A tyrosine marks the binding site on this phage tail assembly protein from a Pseudomonadota bacterium. It sits on a helix, with a hydrophobic isoleucine beside it and a charged arginine one turn away.

The target, possibly one domain of the full protein: MSKVSFTLPNGLEIGSEVHKEVELRDITAGDIIEANEKSREVFLTPQGPVLMCPTDKVVRNMLCRIITKLGSLKMPLSPAEFNKLSAADFDFLAEKYIEMREKSNLDALGRDNQPL

The starting design, an 84-residue minibinder: SPEEREIKRLYTHIMLILWFAGEQYKELRNILQFLYYRGELMEMSVEEFRELLRRYVEDEQIFEEIMEHFEEFKEAVRRLRRSQ

A model of the two together, with the target as the first chain:
Amino acid sequence: MSKVSFTLPNGLEIGSEVHKEVELRDITAGDIIEANEKSREVFLTPQGPVLMCPTDKVVRNMLCRIITKLGSLKMPLSPAEFNKLSAADFDFLAEKYIEMREKSNLDALGRDNQPL
Amino acid sequence: SPEEREIKRLYTHIMLILWFAGEQYKELRNILQFLYYRGELMEMSVEEFRELLRRYVEDEQIFEEIMEHFEEFKEAVRRLRRSQ
């Protein structure tokens, strides 16, 4: 594959540098599995413990795997580095991720299944 | 507009939930994508959406999380239309 490239609205500031240029690689089944496995948490509810994956955590763990460039930072991003992104940057990344998934889904199914 | 960005953000979050929940939700994802990009999801009532969602989602925690986001989605749509 083709890579997806874009510029973050705010960027990640480390030292005197602001890193804005992002590249994403294609997603594999392994990426999905590992992101989910890393993200599972036990939540205590009135009905007892429940095992679930918080969506923001799964998204972060997936993006940490598939971001191949963020400015000049050494890859991969750690969760700690990722967590320093602004909320606007996180939302922007999430939107780009969904767009990539939606594009790939249309290609796999052909255009007669996704008329938009 | 801030409301348009919020609407897209809420759609995005619903889709994230479904993408990470698993491939059993593929048909629902396709339906929601279709409705959203045609502008039809913005016109769907909360009750219509609940009925649609119940046909595809039996996991109660996923169901409730998505419903919460859709209620916020509809509120953002209402704000957008009143501010016009």
């Amino acid at each position: 594959m083709s890579k997806v490239s874009f510029t973050l609205p705010n960027g990640l500031e480390i030292g005197s540098e602001v890193h804005k240029e992002v590249e994403l690689r294609d997603i594999t089944a392994g990426d999905i599995i590992e992101a989910n496995e890393k993200s599972r948490e036990v939540f205590l509810t009135p009905q007892g413990p429940v095992l679930m994956c918080p969506t923001d955590k799964v998204v972060r763990n997936m993006l940490c795997r598939i971001i191949t460039k963020l400015g000049s930072l050494k890859m991969p991003l750690s969760p700690a580095e990722f967590n320093k992104l602004s909320a606007a940057d996180f939302d922007f990344l999430a939107e780009k991720y969904i767009e990539m998934r939606e594009k790939s889904n249309l290609d796999a199914l052909g255009r007669d299944n996704q008329p938009l | 507009s801030p409301e348009e960005r919020e609407i897209k953000r809420l759609y995005t979050h619903i889709m994230l939930i479904l993408w990470f929940a698993g491939e059993q939700y593929k048909e629902l994802r396709n339906i929601l994508q279709f409705l959203y990009y045609r502008g039809e999801l913005m016109e769907m009532s909360v009750e219509e959406f609940r009925e649609l969602l119940r046909r595809y989602v039996e996991d109660e925690q996923i169901f409730e999380e998505i419903m919460e986001h859709f209620e916020e989605f509809k509120e953002a749509v209402r704000r957008l239309r009143r501010s016009q």

Nothing here has been assayed; the structures and all effects on binding are a model's predictions.

The binder's first helix lies across target Thr55, Val59, Tyr97 and Ile98, while its second reaches target Glu102 and Asn105. Each variant is made from, and compared with, the best design so far, called the template. Mutations are always in the binder.

## Variant 1: position 15

The first variant has valine in place of Met15, a first-helix residue that rests on target Ile98. It is predicted to bind much more weakly and is discarded. The model finds no reliable placement for the binder. Valine is shorter than methionine and less comfortable in a helix, so it may both fall short of Ile98 and unsettle its neighbours.

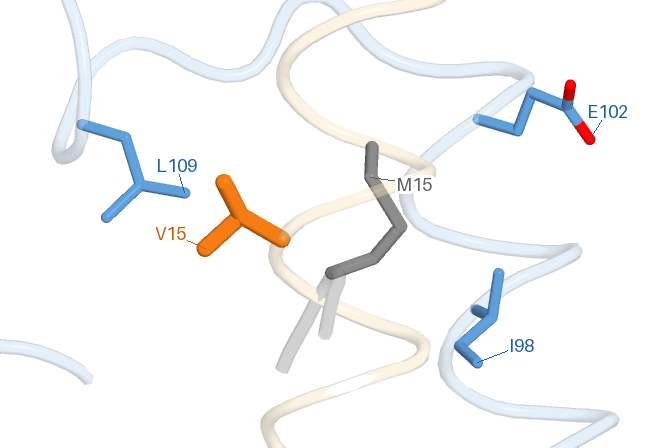
Valine in place of Met15 near target Ile98, Glu102 and Leu109, with the old side chain gray, the new one orange and target residues blue. Only one of the repeated predictions is pictured each time, with dashes for its possible hydrogen bonds; the text follows the consensus of the predictions, so the two can differ.

## Variant 2: position 19

One turn along, glutamate goes in place of Trp19, whose ring lies against target Ile98, Arg101 and Asn105. The variant is predicted to bind more tightly and becomes the template.

Glu19 touches target Tyr97 and Arg101, forming a hydrogen bond with the first and a salt bridge with the second. A carboxylate can satisfy both a hydroxyl and a positive charge, which probably outweighs the lost aromatic surface. The gain comes even though binder Arg29 now sits near the like charge of Arg101.

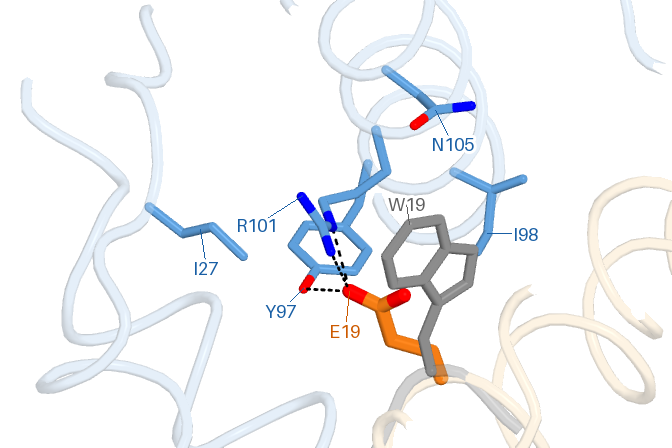
Glutamate in place of Trp19, with target Tyr97, Ile98, Arg101 and Asn105.

## Variant 3: position 33

On the second helix, lysine is tried in place of Gln33, which leans on target Glu102. The mutation is predicted to be harmless but brings no gain, so Gln33 stays. Lys33 touches target Glu102 and Leu106 without forming a salt bridge, and binder Tyr37 stops packing against Glu102. The exchange seems to come out even.

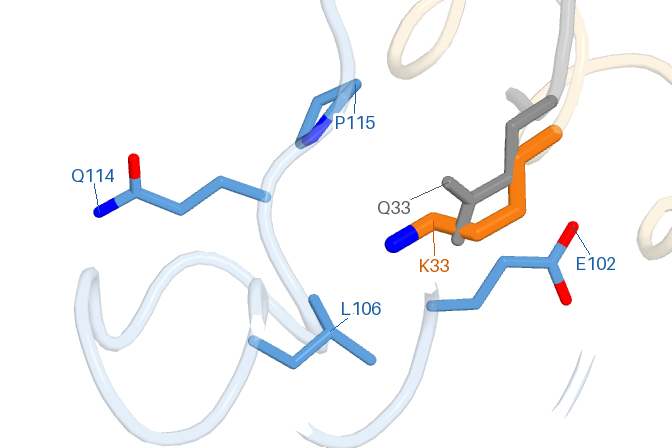
Lysine in place of Gln33, with target Glu102 and Leu106.

## Variant 4: positions 15, 30 and 34

This variant has tyrosine in place of Met15, tyrosine in place of Asn30 and valine in place of Phe34. In the template, Met15 meets target Ile98, Asn30 hydrogen-bonds to target Asn105, and Phe34 has no lasting contact. The combination is predicted to be very harmful and is dropped.

No dependable complex emerges. A rigid ring may fit position 15 no better than the short valine does, but any of the three mutations could be responsible.

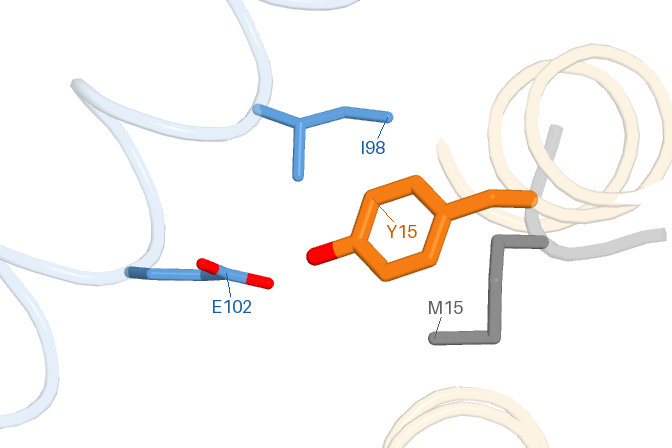
Tyrosine in place of Met15, with target Ile98 and Glu102.

## Variant 5: positions 13 and 20

Here the first helix carries phenylalanine in place of His13 and glutamine in place of Phe20. His13 touches target Thr55, and Phe20 nestles among target Val58, Val59, Met62 and Tyr97. Predicted binding is far weaker, and the template stands.

The binder's position becomes uncertain. A polar amide in a hydrophobic pocket is a plausible cause, although the mutation at 13 may contribute.

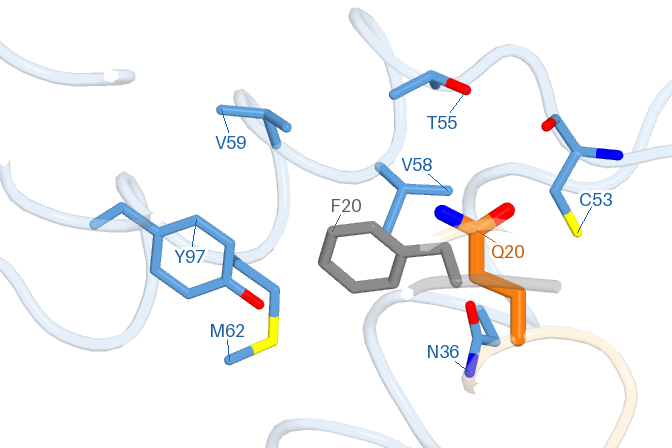
Glutamine in place of Phe20, with target Val58, Val59, Met62 and Tyr97.

## Variant 6: positions 12, 19 and 20

Next come tyrosine in place of Thr12, tryptophan in place of Glu19 and tyrosine in place of Phe20. Thr12 fits against target Ala94, Glu95 and Ile98, Glu19 pairs with target Tyr97 and Arg101, and Phe20 occupies the pocket. This variant is predicted to bind much more weakly and is set aside.

The model cannot settle on an arrangement. Because the starting design accommodates Trp19, suspicion falls on the tyrosines, which may crowd position 12 or bury a hydroxyl at 20.

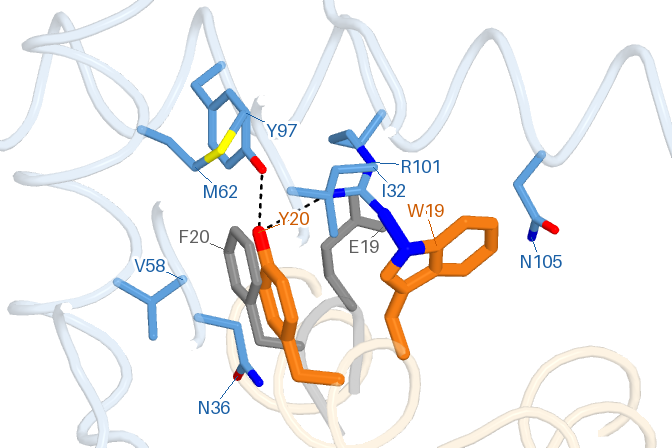
Tyrosine in place of Phe20 and tryptophan in place of Glu19, with target Val58, Met62, Tyr97 and Arg101.

## Variant 7: positions 19 and 20

Tyrosine in place of Glu19 is combined with glycine in place of Phe20, altering both the partner of target Tyr97 and Arg101 and the occupant of the pocket. The pair is predicted to be harmful and is not kept.

Tyr19 lies on target Ile98 and Arg101, while Gly20 only grazes target Asn36. The hydrogen bond and salt bridge are gone and the pocket is vacated; either loss could account for the result.

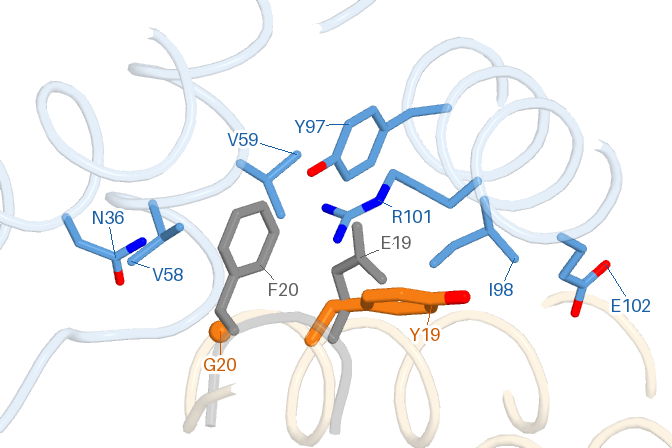
Tyrosine in place of Glu19 and glycine in place of Phe20, with target Asn36, Tyr97, Ile98 and Arg101.

## Variant 8: positions 13 and 37

This variant puts arginine in place of His13, which touches target Thr55, and lysine in place of Tyr37, which hydrogen-bonds to target Glu102 and rests against it. It is predicted to bind more tightly, and both mutations enter the template.

Arg13 forms a salt bridge with target Asp56, whereas Lys37 hardly reaches Glu102. The new bridge is an attractive explanation, but two added positive charges may also suit this acidic site more generally.

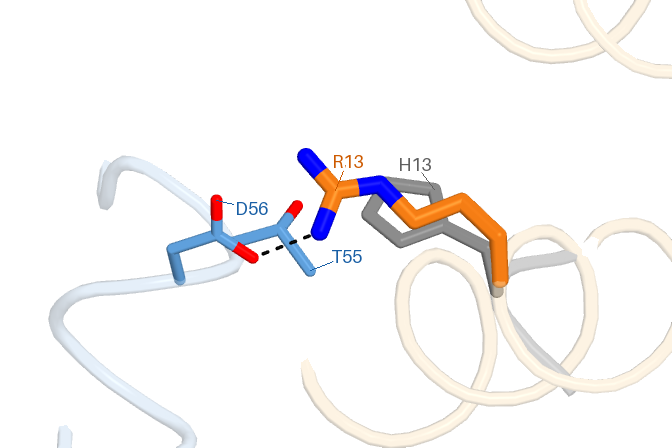
Arginine in place of His13, with target Thr55 and Asp56.

## Variant 9: positions 16 and 61

Isoleucine goes in place of Leu16, and aspartate in place of Gln61. Leu16 sits among target Val59, Tyr97 and Ile98, while Gln61, on the fourth helix, brushes target Thr45, Val50 and Met52. The variant is predicted to bind more weakly, so neither mutation is retained.

Ile16 keeps Val59 and Ile98 but exchanges Tyr97 for target Thr55, and Asp61 has no stable contact. Binder Glu65 gains a hydrogen bond to Thr55, yet binder Phe20 loses Val59. Isoleucine branches closer to the backbone than leucine and may disturb the hydrophobic fit, though the aspartate could share the blame.

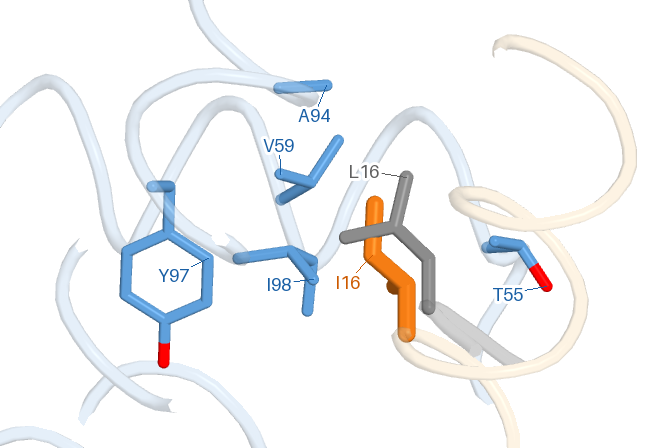
Isoleucine in place of Leu16, with target Thr55, Val59, Tyr97 and Ile98.

## Variant 10: position 16

The sole mutation is lysine in place of Leu16, the residue between target Val59, Tyr97 and Ile98. It is predicted to be severely harmful, and leucine remains. No credible binding mode is found, probably because a charge among these side chains would give up water without gaining an acidic partner.

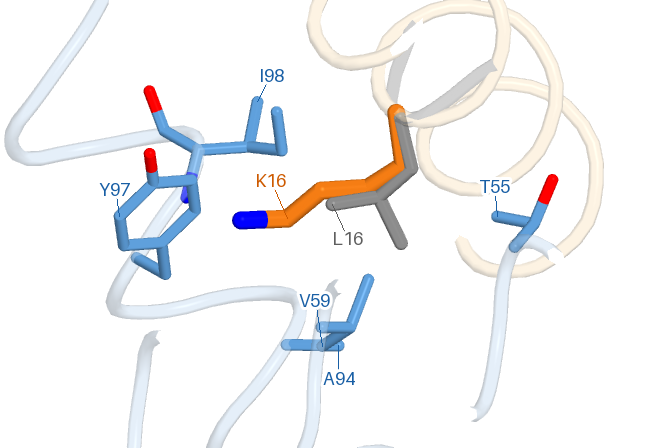
Lysine in place of Leu16, laid onto the template's pose, with target Val59, Tyr97 and Ile98.

## Variant 11: positions 13 and 19

Glutamate in place of Arg13 accompanies leucine in place of Glu19. The old residues form salt bridges with target Asp56 and Arg101, respectively, and Glu19 also hydrogen-bonds to target Tyr97. The variant is predicted to bind far more weakly and is rejected.

Its placement on the target is unresolved. Glu13 would be expected to repel Asp56 and leucine can make neither of Glu19's polar bonds, but the two effects cannot be separated.

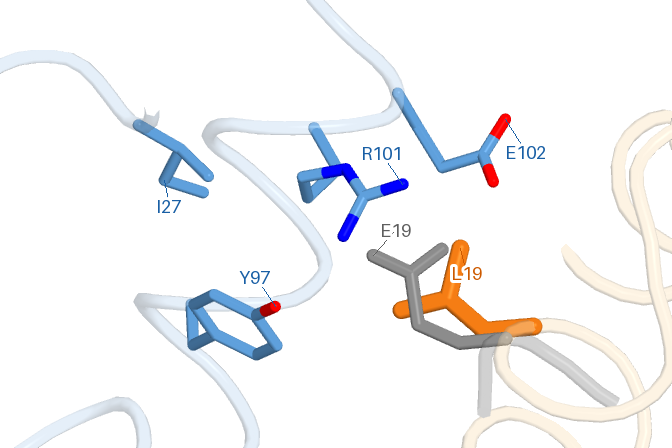
Leucine in place of Glu19, with target Tyr97 and Arg101.

## Variant 12: position 20

Histidine is tested in place of Phe20, the ring surrounded by target Val58, Val59, Met62 and Tyr97. This single mutation is predicted to be very harmful and is not adopted.

The model again fails to place the binder with any certainty. Histidine is aromatic, but its nitrogens need hydrogen-bond partners. All variants with glutamine, tyrosine or histidine here fare worse than the one with glycine, hinting that a buried polar group may cost more than a cavity, although only histidine is tested alone.

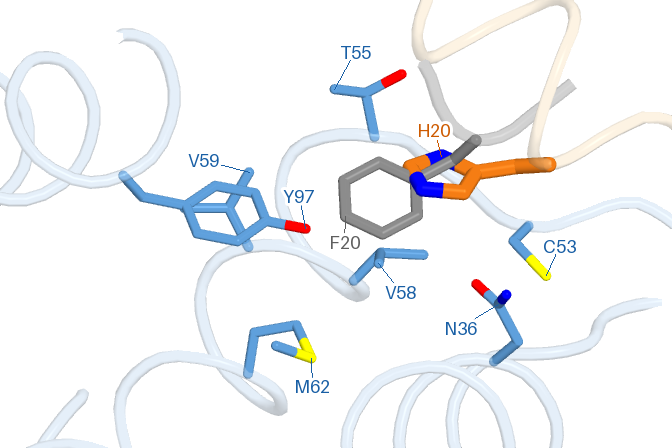
Histidine in place of Phe20, with target Val58, Val59, Met62 and Tyr97.

## Variant 13: position 34

On the second helix, arginine goes in place of Phe34, which has no persistent target contact in the template. The mutation is predicted to be helpful and is carried forward.

Arg34 makes only a glancing contact with target Leu116, too little to explain the gain. An exposed position may simply suit a charged side chain better than a hydrophobic one.

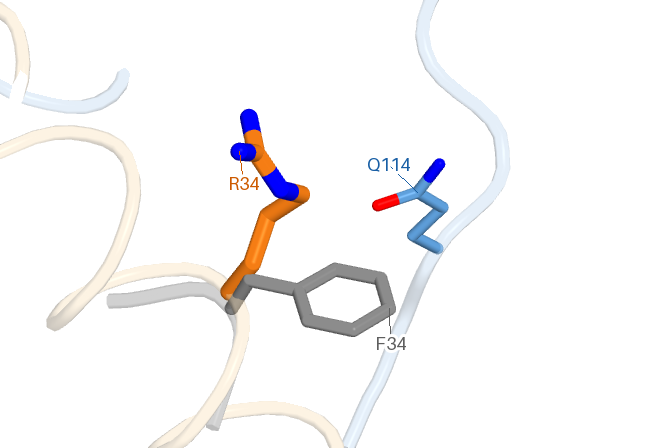
Arginine in place of Phe34, with target Gln114.

## Variant 14: position 16

This variant has phenylalanine in place of Leu16, against target Val59, Tyr97 and Ile98. It is predicted to bind much more weakly, leaving the template unchanged.

Phe16 keeps all those neighbours and adds target Ala94, while binder Arg13 slips off target Thr55. Touching more residues does not guarantee a better fit: the ring may be too bulky for the helix to seat properly. Together with isoleucine and lysine, it suggests a space that selects for shape as well as hydrophobicity.

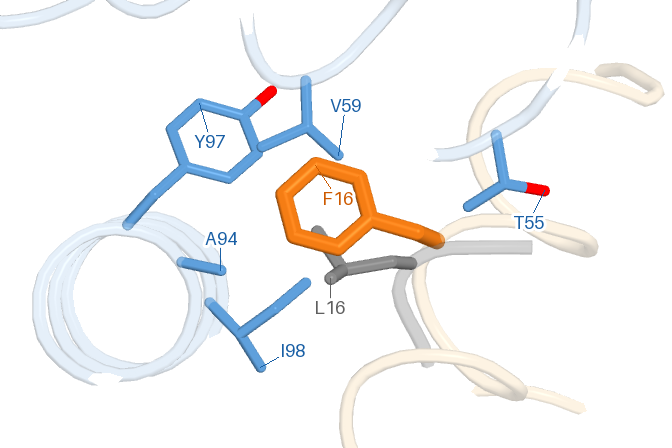
Phenylalanine in place of Leu16, with target Val59, Ala94, Tyr97 and Ile98.

## Variant 15: positions 19 and 37

Glutamine is introduced in place of Glu19, the partner of target Tyr97 and Arg101, and in place of Lys37, which just reaches target Glu102. Predicted binding weakens sharply, and both charged residues stay.

Gln19 hydrogen-bonds to Arg101 but loses the salt bridge and the bond to Tyr97, and Gln37 skims target Leu106. Since glutamine closely matches glutamate in shape, the charge at 19 probably matters, though the lost charge at 37 may count too.

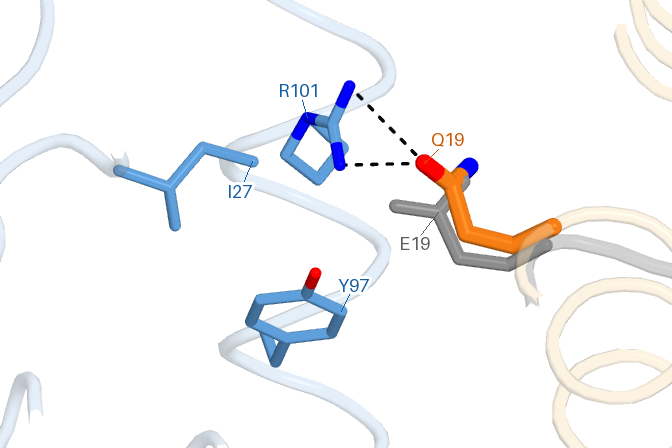
Glutamine in place of Glu19, with target Tyr97 and Arg101.

## Variant 16: positions 2, 21 and 29

The mutations are alanine in place of Pro2, serine in place of Ala21 and methionine in place of Arg29. The first two residues make no regular target contact, while Arg29, on the second helix, lies near target Arg101. The variant is predicted to bind more tightly and takes over as the template.

Ala2 and Ser21 remain clear of the target, and Met29 lightly touches target Asn105. Elsewhere, binder Met15 gains target Glu102 and binder Lys26 gains Asn105, while binder Arg13 loses target Thr55. Relief of the repulsion between the two arginines is a likely reason, though no mutation is isolated.

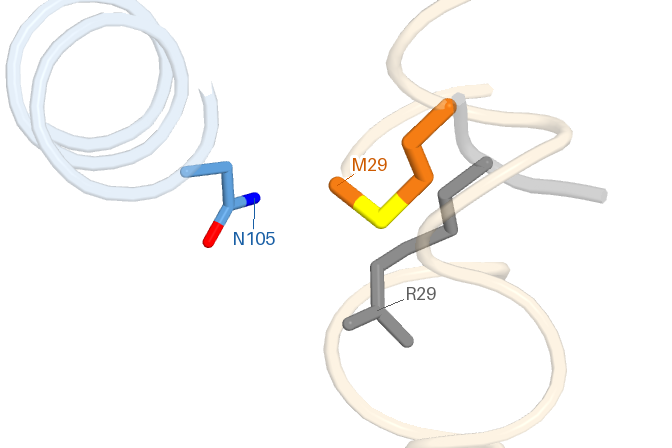
Methionine in place of Arg29, with target Asn105.

## Variant 17: positions 30 and 33

Methionine in place of Asn30 is paired with asparagine in place of Gln33. Asn30 by now only skirts target Asn105, Leu106 and Leu109, and Gln33 rests on target Glu102. The pair is predicted to be helpful, and both mutations are kept.

Met30 settles against Asn105 and Leu109, and Asn33 adds a hydrogen bond to Glu102. A flexible hydrophobic chain suits the leucine, and the shorter amide may be better placed for the carboxylate; either could supply the gain.

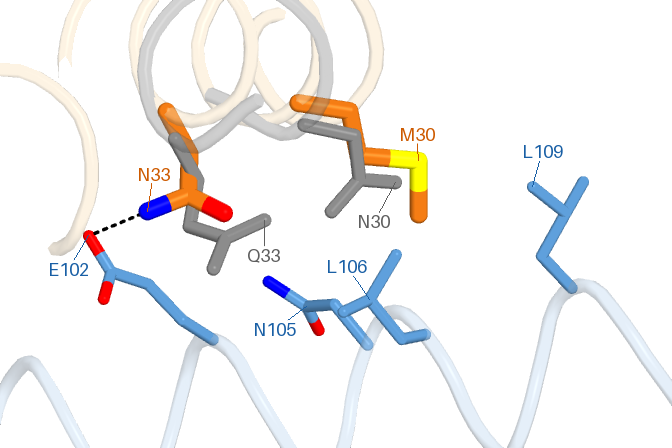
Methionine in place of Asn30 and asparagine in place of Gln33, with target Glu102, Asn105 and Leu109.

## What the target asks of a binder

Variant 17 is the best design overall, with a confidently modelled interface, and is predicted to bind far more tightly than the starting design.

Its sequence: SAEEREIKRLYTRIMLILEFSGEQYKELMMILNRLYKRGELMEMSVEEFRELLRRYVEDEQIFEEIMEHFEEFKEAVRRLRRSQ

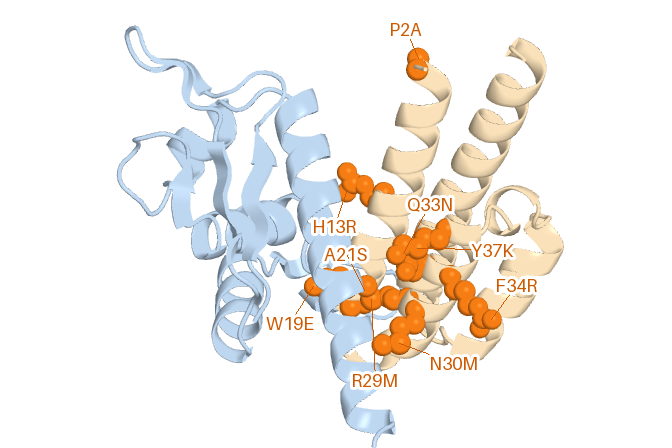
The final complex, with the target pale blue, the binder pale orange and side chains that differ from the start as orange spheres.

The predictions favor a closely fitted hydrophobic centre on the binder's first helix: Met15 on target Ile98, Leu16 among target Val59, Tyr97 and Ile98, and Phe20 in the pocket of target Val58, Val59, Met62 and Tyr97. Every variant that alters one of these positions is predicted to bind more weakly. The things to avoid appear to be polar or charged groups at 16 and 20, branching next to the backbone at 15 and 16, and added bulk at 16.

Around that centre, the predictions favor matched polar partners. The clearest is binder Glu19, facing target Tyr97 and Arg101. Binder Arg13 opposite target Asp56, Asn33 beside target Glu102, Met30 on target Leu109 and an uncharged residue at 29 are supported only in combination with other mutations, while arginine at 34 helps on its own. Binder Lys8, Arg9, Tyr11 and Thr12 keep their contacts with the target helix from Asp91 to Glu102, but none is tested singly. Mismatched charges near target Asp56 and Arg101 seem best avoided, although binder Lys26 remains close to Arg101 in the final design.